How does a binder grip a surface where charged side chains lie beside a largely nonpolar patch? This site on a DUF433 domain-containing protein from the Terrabacteria group offers arginines that suit acidic partners, loop backbone open to hydrogen bonds, and helical faces that suit rings and greasy side chains. The binder is an antibody Fv, numbered sequentially along each chain.

The target sequence is: MQVEDHFNFLRPDDIRLQGSRIGIETILYEYLFRARTPEEIANYTSLTLEQVYATILYYLHNKEAVGQYITEGLEWGEKMREEQRRNPSTVHKKIRKLRAERDARRKADANPVSL

The starting design is: VH: QVQLVQSGAEVKKPGASVKVSCKGSGYTFTSQFMHWVRQAPGQRLEWIGEIYPGNGTKRYNQKFKGRVTLTVDISASTAYMELSSLRSEDTAVYYCAREDLEKDALDIWGQGTLVTVSS VL: DVVMTQSPLSLPVTPGEPASISCRSSQSLVFIFYEPYVNWYLQKPGQSPQLLIYGDSNRFSGVPDRFSGSGSGTDFTLKISRVEAEDVGVYYCMQIDPDTVTFGQGTKVEIK

Folding the sequences together gives this model.
């Protein structure tokens, strides 16, 4: 079994674990940037330890290409977060109101003095 | 052409189990997720879970965990959903649906299987 | 847990008029590396759901161009530029997350 057999190479910028929607960049970010252990990553993502180690091994065998893959993903995410900050949606305000109303209803239900 | 064909309607008593089948054709069965979704009368679509036939990976909606089992028979290109300890509120149409991984969407749906749970 | 909230839940329309359905996620859909997509489905009376829009804005094969999708973050919209009689049914938004699949409550579109 080759290490690449653990992945779906959907697109050049979209490499995921077989049977998952989790991309290799998510695993490698946790490992390389957050210094989480493979065991912690497997538990957090609900992936097998084998899948996590296969991803790390794939990175180690392809550092330049996978390094560029991760860098491009980080740049994309920052672009999207910046756009969200620049143009905040009114829906966020609406969701905050709905959440506050739900929390008030839940406090009332937790104290069922009334029917 | 891609098709999903489900087993026929079932009538069950409370406490029984039901096993619904979904046969896929026209695509590589092992390369896409198979989802199960139900719809009680007059209610919204409700996700039950998914299975990836290529390696047997499964995920369940927590609401159904412990009562639902998803399996596949690769040689028959058939997925199965078994729901145990049936209650009257489990009366619904049960759909299988294929996820196309390139679209991240349920692009092909089975015809649905009515499961009626009554005394 | 992601909650998808549709508005309106009931939408009576006059044939030939536009319709707009919104869908809102309870969580931000923008993460470090990706933005999860919203998909739209139509369930015509007595039929299985059918895919209309995937990836927020891509029409599925055979879907007329009067249907369009847009949005980002937590706010998504399906528009029908001119409603036809065949467009009646219940419209659902849906999101596939790494952990779950979540549908909106549905919007019933009817001819009035």

All structures and binding outcomes described here are computed by structure prediction, not measured.

At the start, heavy E50 and E99 form salt bridges with target R21, while heavy F33 and light I96 rest against it. Heavy D104 pairs with target R16, and light I32 and F33 lie on the target's helices. Each round is compared with the baseline, the best design up to that point.

What does heavy E99->Q do?

The modelled interaction is about as strong as before, and the baseline stays. The salt bridge to target R21 becomes a hydrogen bond, and heavy H35 loses its own bond to that arginine. New hydrogen bonds join heavy Y52 to target N8, heavy R59 to the backbone of target G19, and the backbone of light D97 to target R21. A neutral polar partner seems to suffice here.

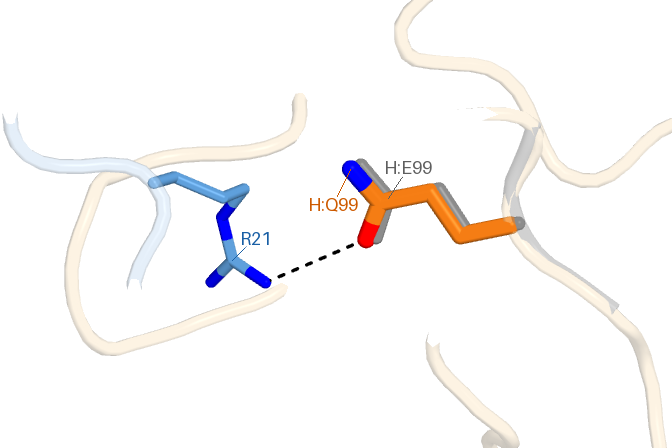
Heavy E99->Q beside target R21, with the old side chain gray, the new one orange and the target blue. Each close-up shows one of several predicted models, with close polar atoms joined by dashes; the discussion ignores those that don't recur across predictions.

How does heavy F33->A/Y52->H/T57->N fare?

It is predicted to weaken binding greatly and is dropped. In the baseline, heavy F33 covers target G19, S20 and R21, heavy Y52 hydrogen-bonds to target Q18 and leans on G19, and heavy T57 grazes that glycine. The variant cannot be placed reliably. Losing aromatic surface against this loop is a plausible cause, though no single change can be blamed.

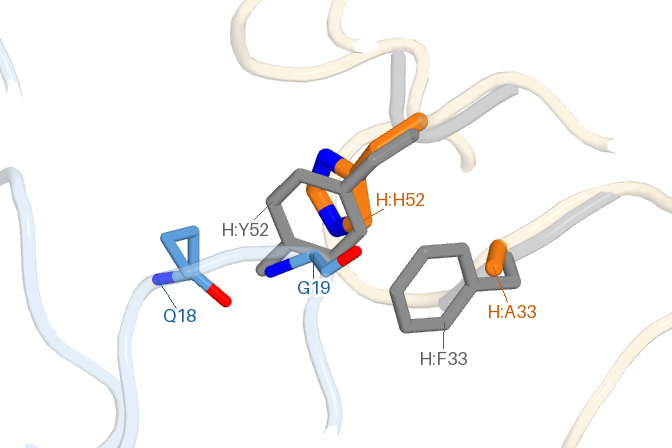
Heavy F33->A/Y52->H with target Q18 and G19.

What about heavy Y52->G/heavy D104->Y/light I96->L?

The modelled interaction gets much weaker, so the baseline stands. These changes remove the ring that meets target Q18 and G19, take away the charge paired with target R16, and reshape a side chain touching target R21. Any of them could matter, and the new arrangement is too uncertain to say which.

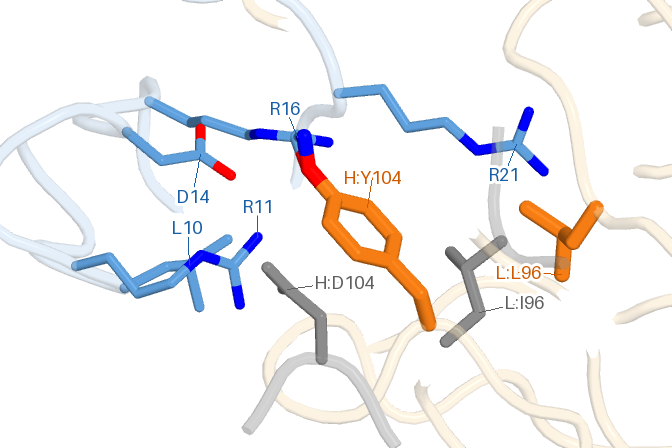
Heavy D104->Y/light I96->L with target L10, R11, D14, R16 and R21.

What follows from heavy Q32->E?

The predicted effect is negative, and the change is discarded. Heavy Q32, in CDR-H1, has no consistent contact with the target, and glutamate adds a charge while keeping nearly the same shape. No dependable binding geometry emerges, and the contacts do not explain the loss.

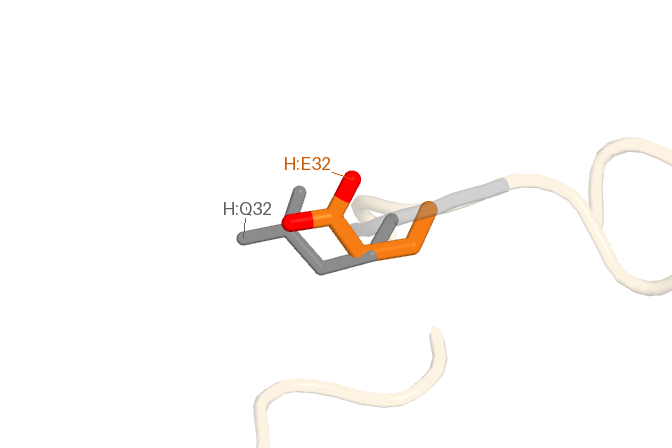
Heavy Q32->E, with no target residue near enough to draw.

How does the complex respond to heavy T57->F?

This is predicted to destabilize the complex severely, so threonine stays. It only brushes target G19 from CDR-H2, and with phenylalanine the binder's placement becomes uncertain. There may be little room for a larger side chain beside this target loop.

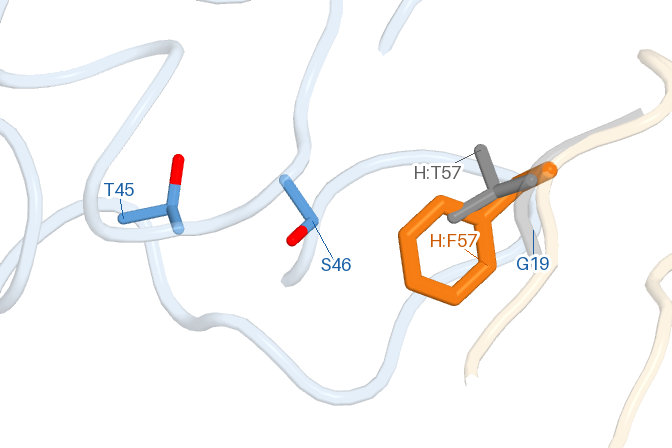
Heavy T57->F with target G19, T45 and S46.

What does light Y37->K bring?

It is predicted to strengthen binding and enters the baseline. The tyrosine, in CDR-L1, makes no lasting target contact, whereas the lysine sits near target R16, where like charges would ordinarily repel. Elsewhere, heavy Y52 gains a hydrogen bond to target N8, and heavy R59 gains one to the backbone of target G19. The benefit may be indirect, since the lysine's own contact does not account for it.

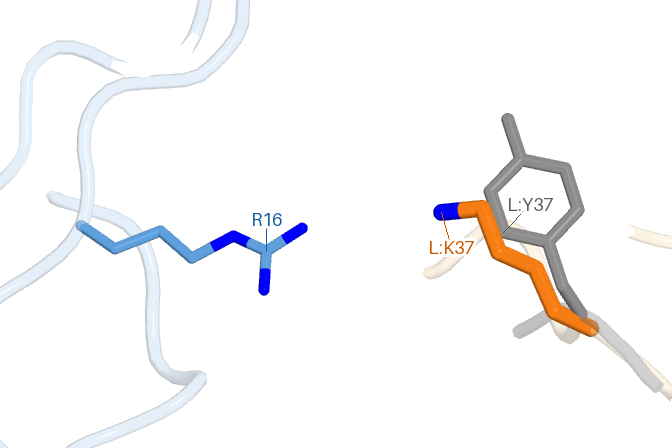
Light Y37->K beside target R16.

What happens with heavy R59->L?

The modelled interaction gets far weaker, and the change is rejected. Heavy R59, in CDR-H2, bonds to the backbone of target G19 despite lying close to the positive charge of target R21. Leucine removes that possible repulsion, yet leaves no trustworthy pose. A purely nonpolar side chain may suit these polar surroundings poorly.

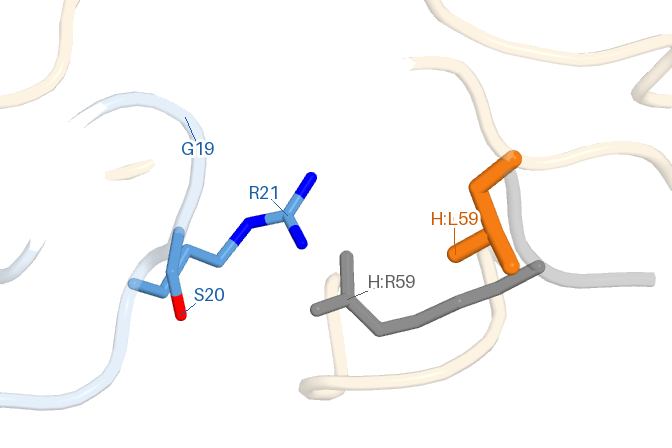
Heavy R59->L with target G19, S20 and R21.

Where does heavy E50->A lead?

It is predicted to impair binding sharply, so glutamate remains. Alanine gives up the salt bridge to target R21 and makes no regular contact in its place. Heavy F33 also loses its packing against target S20 and R21, and heavy R59 its bond to target G19. This suggests that heavy E50 both holds the arginine and helps seat the surrounding loop.

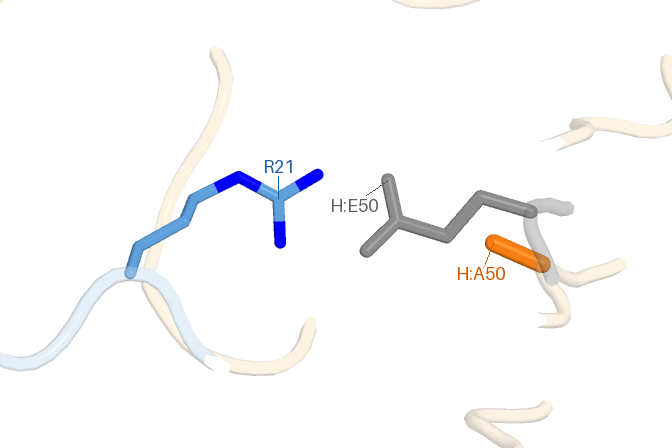
Heavy E50->A beside target R21.

And heavy R59->H?

Predicted binding is essentially unchanged, and the baseline keeps arginine. Histidine has no persistent target contact, so both the bond to target G19 and the charge beside target R21 disappear, as does the packing of heavy F33 on target S20. That hydrogen bond therefore looks dispensable, and polarity may be what separates histidine from leucine here.

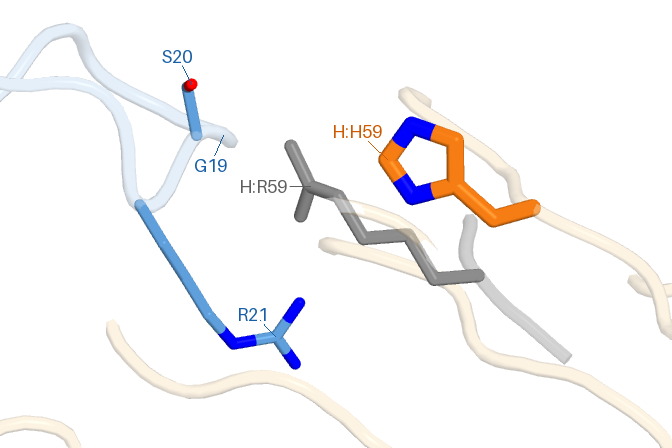
Heavy R59->H with target G19, S20 and R21.

What does heavy T57->N do on its own?

The modelled interaction gets weaker, and the change is not kept. Asparagine turns a glancing touch on target G19 into a hydrogen bond with its backbone, but heavy R59 loses its bond there. The backbone of light I32 gains a bond to target R81, while light K37 comes near another positive charge, target R102. As with phenylalanine, a side chain larger than threonine may fit less well.

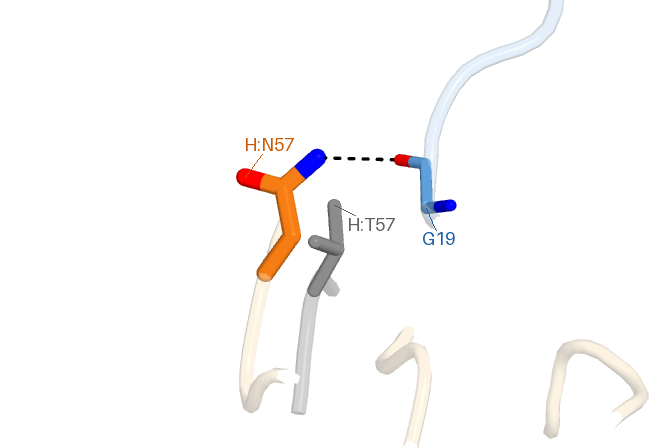
Heavy T57->N beside target G19.

How does heavy L101->Q turn out?

The predicted effect is positive, making this the new baseline. In CDR-H3, glutamine lies against target L10 just as leucine does. Light P98 gains packing with target I22, while heavy Y52 loses its bond to target N8. Glutamine may help by preserving the contact while offering a polar tip, though these differences give no clear explanation.

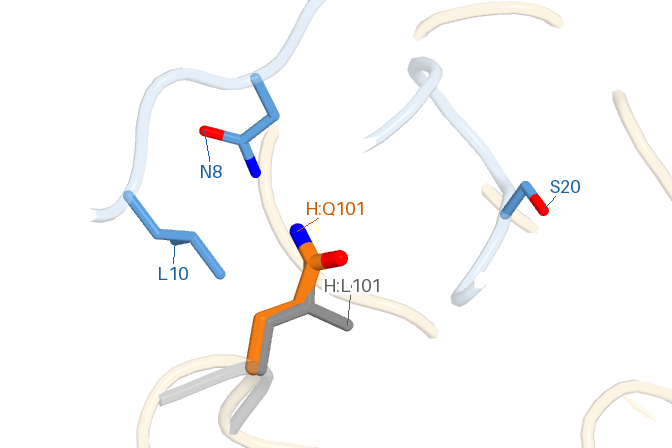
Heavy L101->Q with target N8, L10 and S20.

What comes of light F31->Y/E35->F/D97->L?

The combination is predicted to improve binding, and all three changes are carried forward. The binder shifts on the target. Where light F31 only skims target R81, Y31 nestles among target I22, T26, Y44 and T45 and hydrogen-bonds to the backbone of Y44. Light position 35 trades packing with target W76 and R99, and salt bridges to R99 and R102, for a ring laid against target G77, M80 and R81.

Light D97 has only marginal contact with target R21, whereas L97 bonds to it through its own backbone. Light I32 adds a backbone bond to target R81, and light F33 gains packing with target T26. Broader aromatic coverage of the helices probably helps, but this round cannot divide the credit.

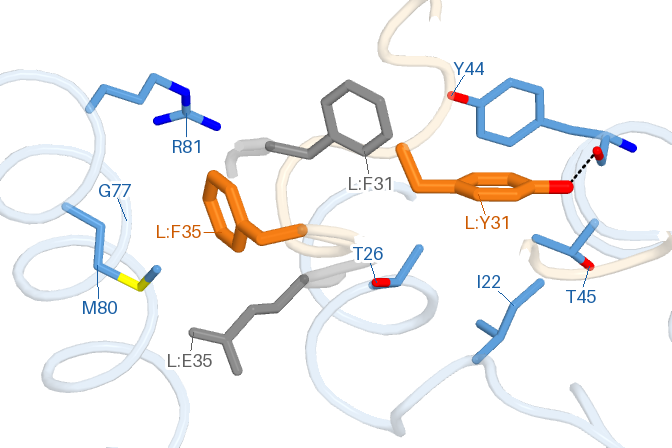
Light F31->Y/E35->F with target I22, T26, Y44, T45, G77, M80 and R81.

What if light F35->E restores the glutamate?

This is predicted to weaken binding, so the baseline retains phenylalanine. Contact with target G77, M80 and R81 shrinks to a faint touch on M80, and light I32 loses its backbone bond to target R81. The reversal isolates a contribution from light F35, probably because a flat ring fits over the space that glycine leaves on the helix.

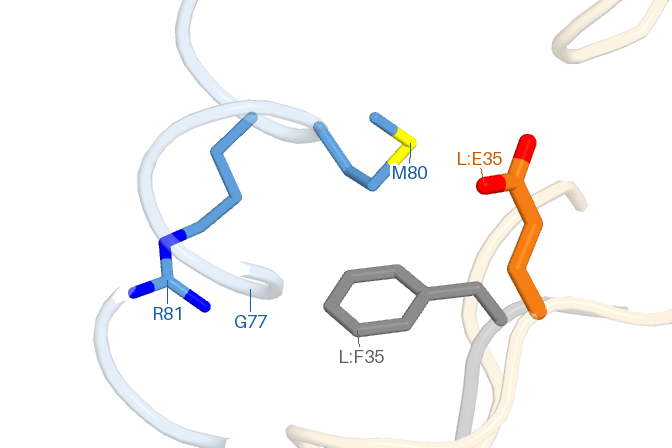
Light F35->E with target G77, M80 and R81.

What is the effect of light D99->N?

The predicted effect is neutral, and the baseline is unaltered. Aspartate in CDR-L3 just reaches target S46, and asparagine makes similarly slight contact with target R21, T45 and S46. Charge appears to matter little at this fringe position.

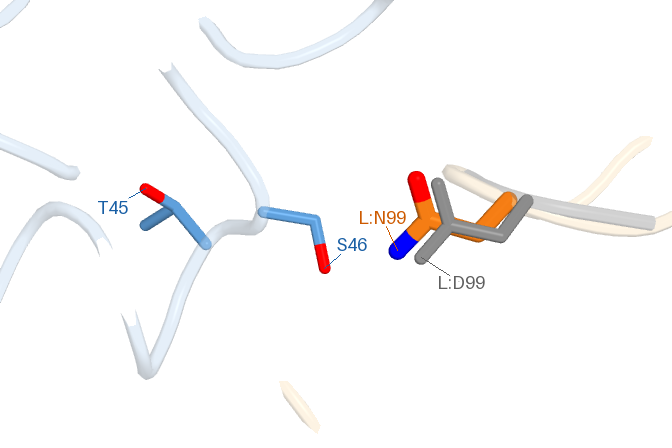
Light D99->N with target T45 and S46.

How does heavy D104->K/light Y31->R/light P98->E compare?

It is predicted to destabilize the complex greatly and is set aside. Heavy K104 puts a positive charge against target R16 in place of a salt bridge. Light R31 loses the tyrosine's contacts around target Y44 and instead bonds through its backbone to target R81. Light E98 keeps the backbone bond to target R21 and adds contact with I22.

The binder moves, gaining contacts with target L10, R16 and L74, but heavy Y52 loses packing with target Q18, light F33 loses target T26, and light I32 loses its bond to target R81. Charge repulsion and the missing ring are likely culprits, though neither is tested alone.

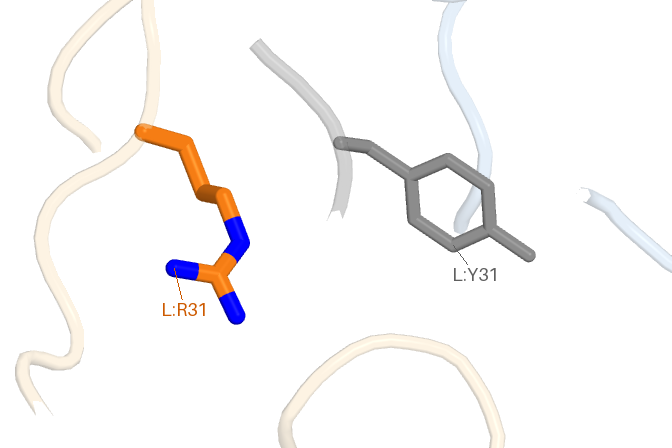
Light Y31->R, with no target residue close enough to show.

Which design comes out best?

It carries heavy L101->Q and light F31->Y/E35->F/Y37->K/D97->L. Its modelled interaction is much stronger than that of the starting design, and its interface is predicted with confidence.

Its sequence is: VH: QVQLVQSGAEVKKPGASVKVSCKGSGYTFTSQFMHWVRQAPGQRLEWIGEIYPGNGTKRYNQKFKGRVTLTVDISASTAYMELSSLRSEDTAVYYCAREDQEKDALDIWGQGTLVTVSS VL: DVVMTQSPLSLPVTPGEPASISCRSSQSLVYIFYFPKVNWYLQKPGQSPQLLIYGDSNRFSGVPDRFSGSGSGTDFTLKISRVEAEDVGVYYCMQILPDTVTFGQGTKVEIK

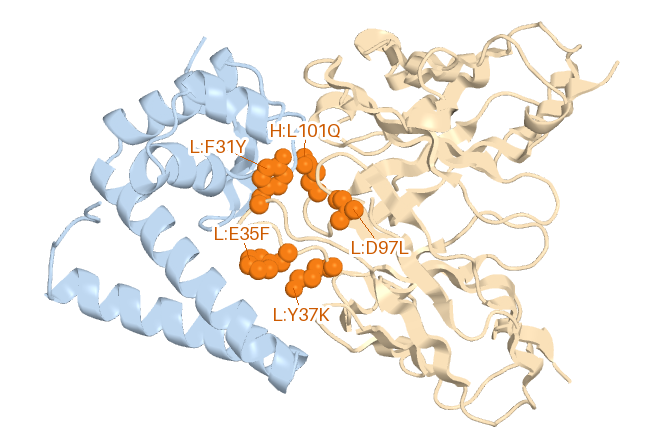
The whole final complex, with the target pale blue, the binder pale orange and side chains that differ from the start as orange spheres.

What does this target want from a binder?

The predictions favor acidic partners for its arginines, most clearly heavy E50 at target R21 and probably heavy D104 at target R16, while heavy position 99 accepts a neutral amide. They favor keeping heavy F33 and Y52 over the target loop from Q18 to R21, although those rings are changed only in combinations. Nearby, the preferred residues are a small threonine at heavy 57, arginine or histidine at heavy 59, and glutamine at heavy 101, which in the final design touches target L10 and hydrogen-bonds to N8.

On the helices, the predictions favor aromatic residues at light 31, 33 and 35, with direct evidence for F35. The backbone of light L97 and P98 supplies further bonds to target R21, and light K37 is favored for unclear reasons. They argue against removing the acid at heavy 50, enlarging heavy 57, placing leucine at heavy 59 or glutamate at heavy 32, and combinations that strip away the contacting rings or the charge of heavy D104.